A phenylalanine in a loop stands out among the many charged, mostly helical residues that form this site on the target, a PcfJ-like protein from Bacteroidales. The binder was a 64-residue minibinder that met the site with two helices and the loop between them. All structures and effects described here were computed, and none rests on a binding measurement.

Target sequence: MTSTWLKKRRHMQMERRQEERRKALEQEASFVEAKGRFFGVEFSDGEICIKVLDSVEAIRQEGEAMHHCVFTNEYYLKADSLILSATIDGKRIETIEVSLKRMEVVQSRGVCNKNTPYHGQILKLMKGNMSLIRKRMTA

Starting binder sequence: NNDDEKYEEIDKELIQLYKDYKKDRKDLKKEFKRKGLSISSSEYYSELREIIAKYDKLIDELLQ

The predicted pose of the binder on its target:
Amino acid sequence: MTSTWLKKRRHMQMERRQEERRKALEQEASFVEAKGRFFGVEFSDGEICIKVLDSVEAIRQEGEAMHHCVFTNEYYLKADSLILSATIDGKRIETIEVSLKRMEVVQSRGVCNKNTPYHGQILKLMKGNMSLIRKRMTA
Amino acid sequence: NNDDEKYEEIDKELIQLYKDYKKDRKDLKKEFKRKGLSISSSEYYSELREIIAKYDKLIDELLQ
Repeated sequence: MTSTWLKKRRHMQMERRQEERRKALEQEASFVEAKGRFFGVEFSDGEICIKVLDSVEAIRQEGEAMHHCVFTNEYYLKADSLILSATIDGKRIETIEVSLKRMEVVQSRGVCNKNTPYHGQILKLMKGNMSLIRKRMTA
Repeated sequence: NNDDEKYEEIDKELIQLYKDYKKDRKDLKKEFKRKGLSISSSEYYSELREIIAKYDKLIDELLQ
């Protein structure tokens, strides 16, 4: 490969990264408009804490840490999908998707899309607290 | 400056702008928590949108 070809390829890669960064901030603005009413929703049974993820960056970090496709599938951009994170003592255990249209859990998945021993407890906690999410639909 | 130095400098400035954006957003959340204010409030959303708009403008100016 010639140095001219390598230089052009490097510039194209840099331009792509620069455009991706511009788009990422636009996605944060769109996310606030679509999901801002749900920010601050959290609840716990004393062991498991469940929180709404309140930024695109938080969703990216969740997908990265949990090795699943919640970020790369872009489901968080869908108007009727709300993404939450379940933790124990700050450690991520499952990522939760709620249908805002149906007001129910669509899925809850641990690392590498596997259920954990906490799966049933998470679903029970979500069912018992769905009214907190439902109240935010009219806010 | 040659083209490579220009692209590298822009990337460095973009990285710094994103670090500053993340810091400003984190500081806003801490301030609301310190004051006992809700991050589900219209006041929080308004200030968050201002932070996003600030950095959107700075990035647009940088990439102009």

Each variant was made from, and compared with, the best design up to that point, called the reference. All substitutions were in the binder.

## Variant 1: I15D and Y45F

In the starting design, I15 on helix 1 only grazed target R21. Y45 on helix 2 lay against target G36 and R37 and hydrogen-bonded to their backbone. With I15D and Y45F, predicted affinity increased greatly, and this variant became the reference.

D15 formed salt bridges with target R17 and R21, while F45 packed against target V32, G36 and F39. An acid probably suited the arginines, and a plain phenyl ring the nonpolar patch, but their contributions could not be separated.

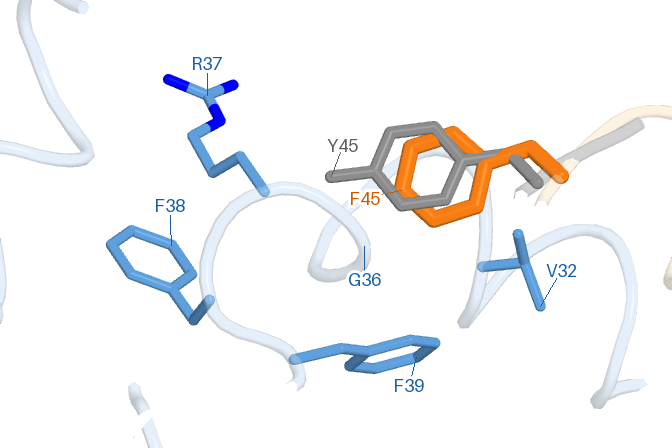
Y45F beside target V32, G36, R37 and F39, with the old side chain in gray, the new one in orange and target residues in blue. Dashes in these pictures mark polar contacts in a single prediction; the text counts only contacts that most of the models share.

## Variant 2: Y21Q

Y21Q replaced a helix 1 tyrosine that rested on target L25. The variant underperformed severely in silico and was set aside. It could not be placed reliably on the target, possibly because a flexible, polar glutamine lacks the ring's broad packing surface.

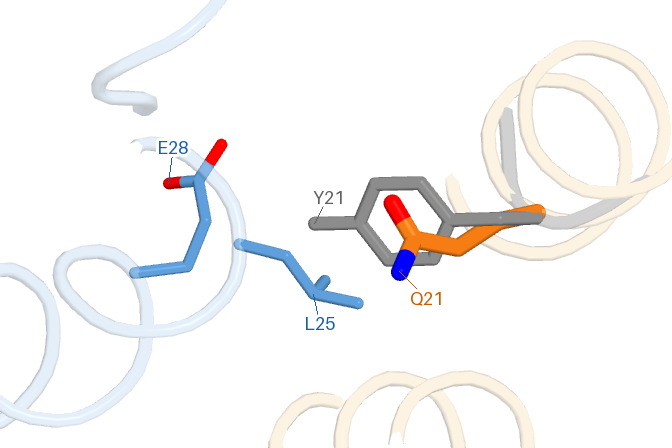
Y21Q near target L25 and E28, with the variant laid onto the reference pose.

## Variant 3: I39V and D60L

I39V shortened a loop residue that touched target F39 and G40, and D60L removed a helix 2 salt bridge to target R22. Predicted affinity was essentially unchanged, so the reference was retained.

V39 still packed against target F39, whereas L60 made no lasting contact. Binder Y18 and I59 gained contact with target L25, and binder Y21 with target E28, which may have offset the losses.

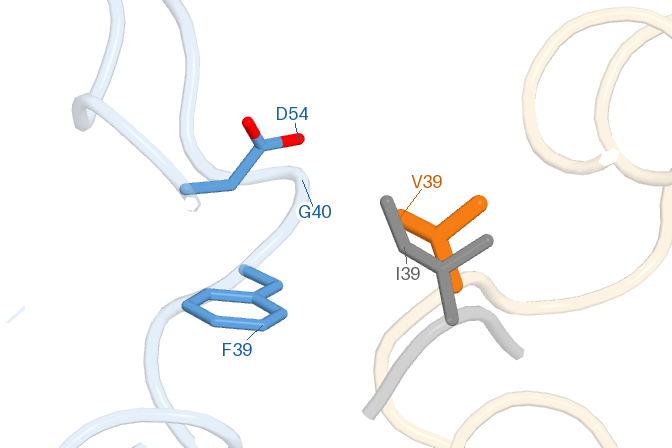
I39V with target F39, G40 and D54.

## Variant 4: I39T

I39T put a polar side chain where isoleucine had met target F39 and G40. The substitution was expected to reduce affinity and was not kept.

T39 only brushed those residues. Binder D11 also lost its hydrogen bond to target Q18, and binder D15 its salt bridge to target R17, although binder L14 and Y21 gained packing. Since the similarly sized valine had been tolerated, polarity was a likelier cause than size.

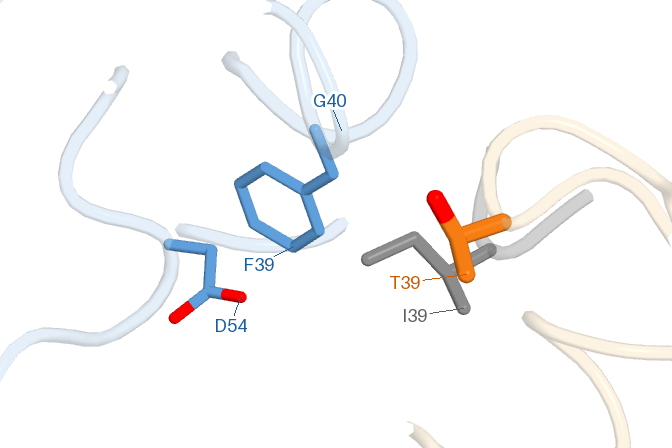
I39T with target F39, G40 and D54.

## Variant 5: D4E and R25D

D4E lengthened an acid early in helix 1 that paired with target K7 and hydrogen-bonded to target H11. Farther along that helix, R25D replaced an arginine that formed a salt bridge with target E28, hydrogen-bonded to the backbone of target D54 and lay against target S55. Together they were predicted to destabilize the complex greatly, and both were dropped.

No dependable bound structure emerged. Placing a negative charge beside target E28 and D54 seemed the more disruptive change, though it was not tested alone.

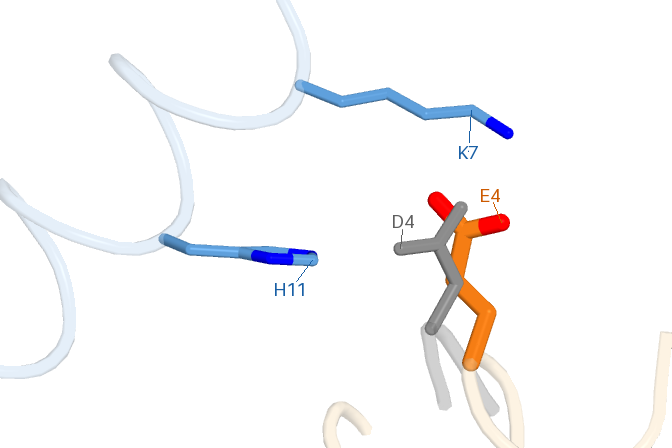
D4E near target K7 and H11, with the variant laid onto the reference pose.

## Variant 6: L14F, Y21M and L48P

These substitutions altered L14 and Y21 on helix 1 and L48 on helix 2, which packed against target Q18, L25 and V32, respectively. Predicted affinity decreased sharply, leaving the reference in place.

The binding geometry was uncertain. Proline may have distorted helix 2, but the bulkier F14 or the loss of the Y21 ring could also have contributed.

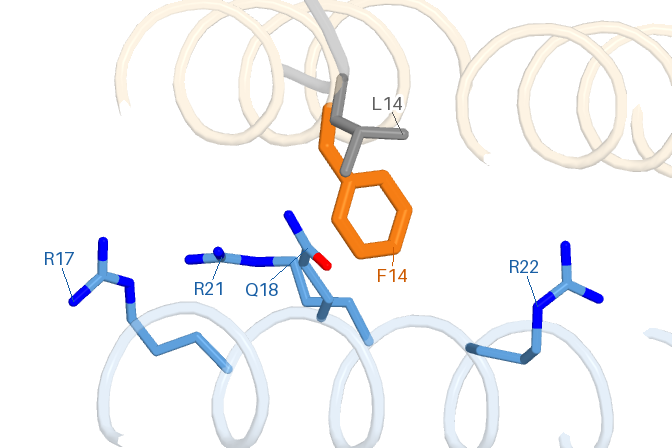
L14F with target R17, Q18, R21 and R22.

## Variant 7: R25M

R25M exchanged the arginine that engaged target E28, D54 and S55 for a long, uncharged side chain. This substitution alone was expected to reduce affinity greatly, and it was discarded. No well-defined complex was obtained, suggesting that length could not replace the charge and hydrogen bonding of the guanidinium group.

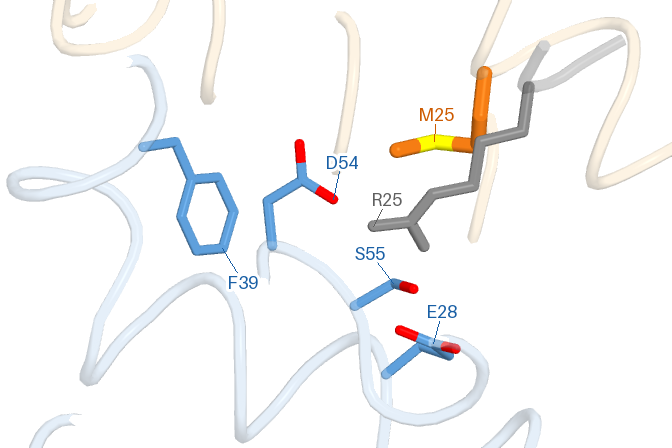
R25M with target E28, F39, D54 and S55.

## Variant 8: L48F

L48F enlarged the helix 2 residue that sat against target V32. The variant underperformed the reference by a wide margin in silico and was not adopted. Its position on the target was unresolved, but a rigid ring may have been too bulky for the space that leucine filled.

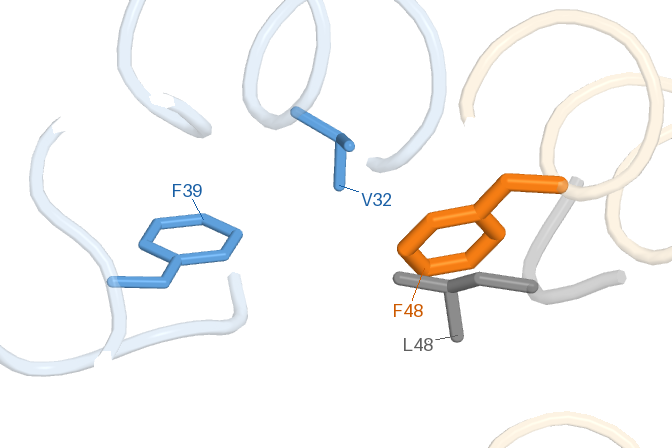
L48F with target V32 and F39.

## Variant 9: R25T and I52V

R25T removed the arginine facing target E28 and D54, while I52V trimmed a helix 2 contact with target E28 and A29. A large decrease in predicted affinity followed, and the reference stood.

No trustworthy pose was found. Given the result for R25M, losing the arginine was probably sufficient, leaving the effect of I52V unknown.

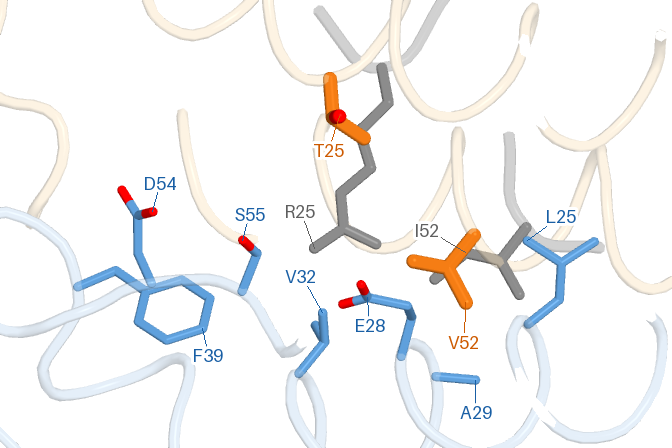
I52V and R25T with target L25, E28, A29, D54 and S55.

## Variant 10: S40Q

S40Q lengthened a loop residue that, in the reference, leaned on target R37. It was predicted to stabilize the complex, and the variant became the new reference.

Q40 kept that contact and hydrogen-bonded to the backbone of target G36 and F39, probably because its amide could reach farther than the serine hydroxyl. Binder L14, Y21 and I59 gained packing on target R21, E28 and L25, respectively. Binder I39 lost its contacts with target F39 and G40, so these appeared dispensable in this setting.

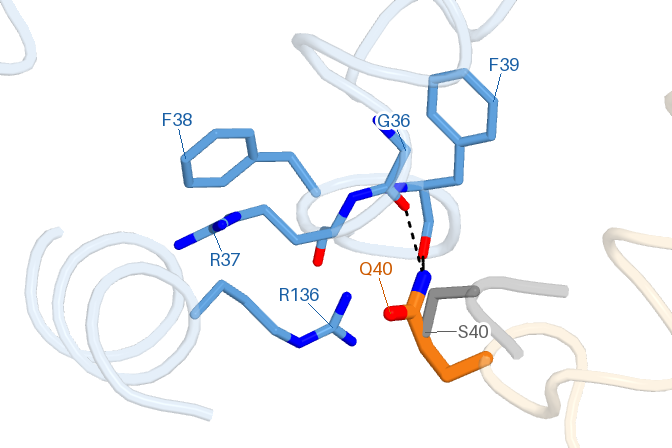
S40Q with target G36, R37, F38, F39 and R136.

## Variant 11: I10M and R25N

I10M changed a helix 1 residue in marginal contact with target Q18, and R25N replaced the arginine bonded to target E28 and the D54 backbone. The pair was expected to reduce affinity severely and was not carried forward.

The bound arrangement could not be established. Asparagine can donate hydrogen bonds, but it presumably lacked the reach and charge of arginine.

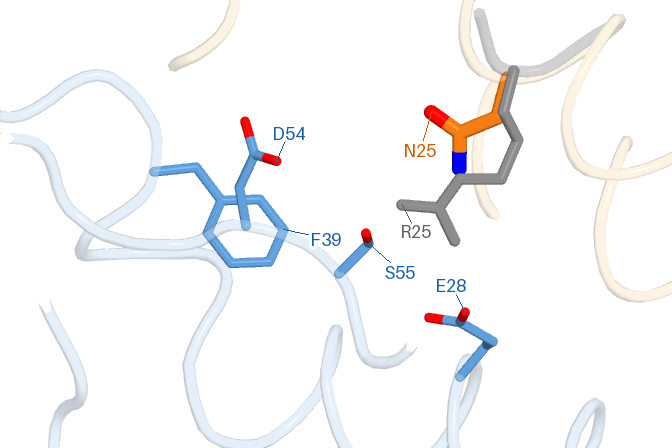
R25N with target E28, F39, D54 and S55.

## Variant 12: D60L

D60L, now on its own, removed the aspartate that packed and paired with target R22. The variant performed on a par with the reference in silico and did not replace it.

L60 again found no steady partner. Salt bridges from binder E8 to target R10 and from binder D56 to target R22 also disappeared, while binder I59 gained packing on that same R22. These ion pairs probably added little, as is common for charges exposed to water.

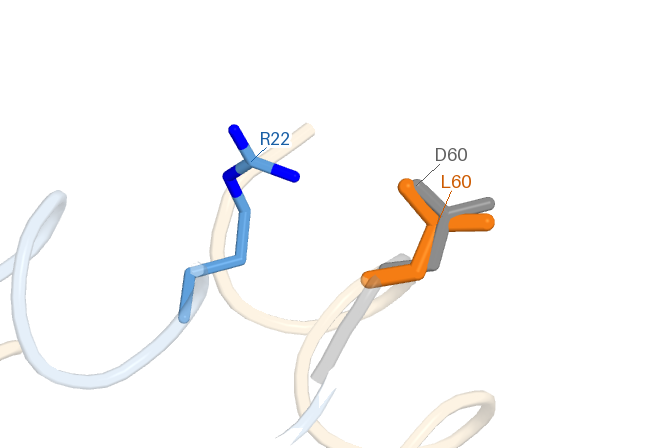
D60L with target R22.

## Variant 13: Y21V and L63A

Y21V removed a tyrosine that now packed against target L25 and E28 and hydrogen-bonded to the latter. L63A shortened a residue touching target R22 at the end of helix 2. Predicted affinity decreased steeply, and neither was kept.

V21 had no persistent target contact, and A63 scarcely reached target R22. Among other shifts, binder L14 lost its packing on target R21, and binder D60 came close to the like-charged target E26. In light of Y21Q, the missing ring was the likelier main cause.

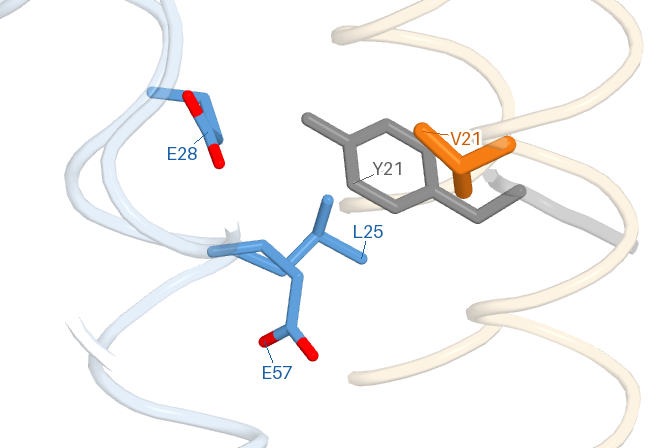
Y21V with target L25, E28 and E57.

## Variant 14: Y18M, Y21I and I52R

Y18M replaced a helix 1 tyrosine that lay against target R21 and E57 and hydrogen-bonded to the R21 backbone. Y21I altered the contact with target L25 and E28, and I52R the contact with target E28 and A29. The combination was predicted to destabilize the complex strongly and was rejected.

Modelling gave no reliable interface. Loss of the Y21 ring and a long, charged side chain at packing position 52 were both plausible causes.

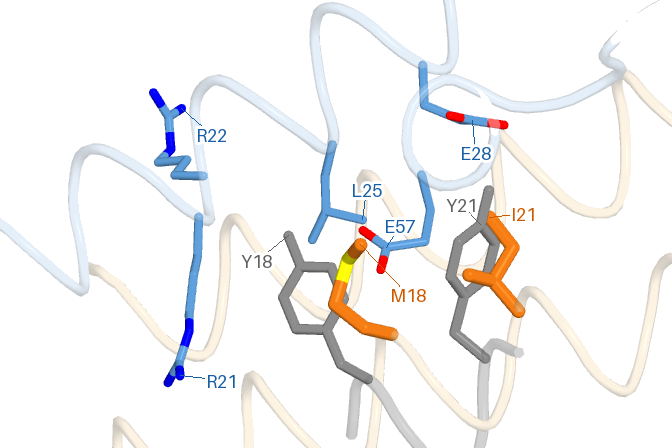
Y18M and Y21I with target R21, R22, L25, E28 and E57.

## Variant 15: Y7F

Y7F removed the hydroxyl from a helix 1 tyrosine that covered target H11, M14 and E15 and hydrogen-bonded to that glutamate. Predicted affinity held about level, and the reference was unchanged. F7 kept the packing without the hydrogen bond, and binder E8 gained contact with target M14, suggesting that the hydroxyl contributed little.

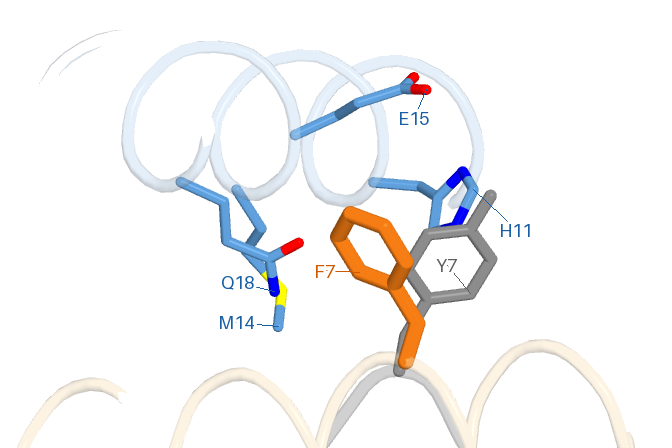
Y7F with target H11, M14, E15 and Q18.

## Variant 16: D15E, Y18M and D56K

D15E extended the acid paired with target R21, and Y18M replaced the ring lying on target R21 and E57. On helix 2, D56K reversed the charge of a residue that paired with target R22 and touched target L25. This variant far outperformed the reference in silico and took its place.

Binder E15 preserved the salt bridge, M18 packed against target R21, L25 and E57, and K56 rested on target E26. Binder R25 gained a salt bridge to target D54, and binder Y21 and I59 gained packing on target E57 and R22, respectively, while binder D60 lost its salt bridge. Flexible methionine may have let helix 1 settle more closely, and lysine may have suited the acidic E26, but no substitution could be credited alone.

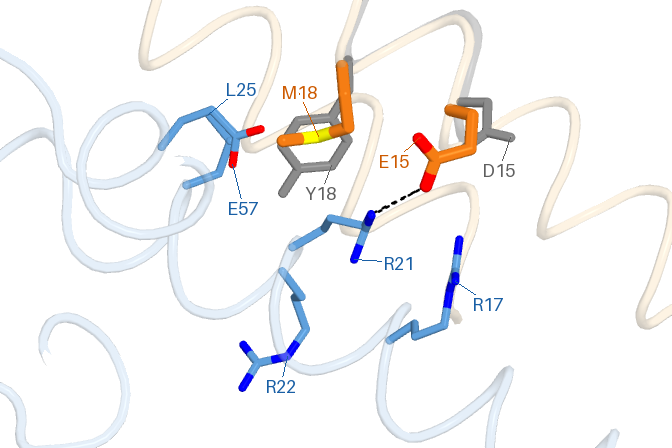
Y18M and D15E with target R17, R21, R22, L25 and E57.

## Variant 17: M18E, R25K and L48F

M18E placed an acid where methionine met target R21, L25 and E57. R25K changed the arginine paired with target E28 and D54, and L48F enlarged the leucine on target V32. The set was expected to reduce affinity greatly, so the reference remained.

No credible pose was available to explain the result. L48F had been unfavorable alone, and E18 may have repelled target E57, so whether lysine could stand in for R25 stayed open.

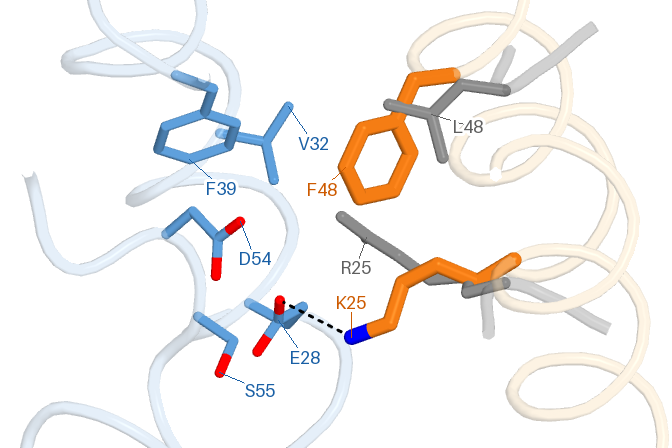
R25K and L48F with target E28, V32, F39, D54 and S55.

## Final design and target preferences

Variant 16 was the best design overall. Relative to the start it carried I15E, Y18M, S40Q, Y45F and D56K, which together were expected to enhance affinity greatly, and its interface was predicted with confidence.

Final binder sequence: NNDDEKYEEIDKELEQLMKDYKKDRKDLKKEFKRKGLSIQSSEYFSELREIIAKYKKLIDELLQ

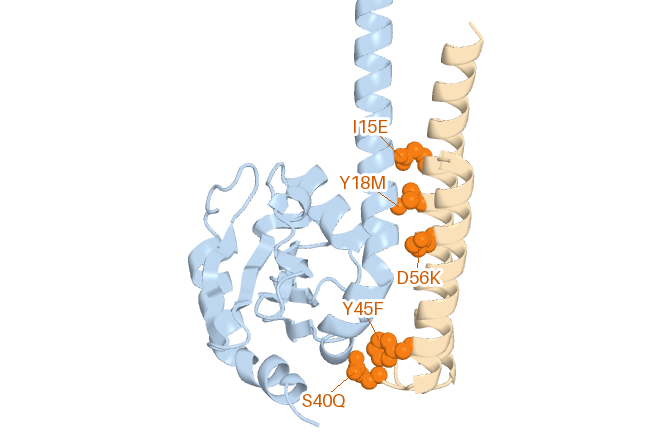
The whole final complex, with the target in pale blue, the binder in pale orange and side chains that differ from the start as orange spheres.

The predictions most clearly favored keeping three binder residues: arginine at 25 to engage target E28 and D54, tyrosine at 21 to cover target L25 and E28, and leucine at 48 to fit against target V32. They also favored glutamine at 40, which hydrogen-bonded to the backbone of target G36 and F39. Support came only from combined substitutions for an acid at 15 facing target R21, methionine at 18 over target L25, phenylalanine at 45 on target V32 and F39, and lysine at 56 beside target E26.

The binder's Y7 hydroxyl and D60 charge appeared optional. The predictions argued against a neutral or acidic residue at 25, a nonaromatic one at 21, phenylalanine or probably proline at 48, and threonine at 39, at least while that position packed against the target loop.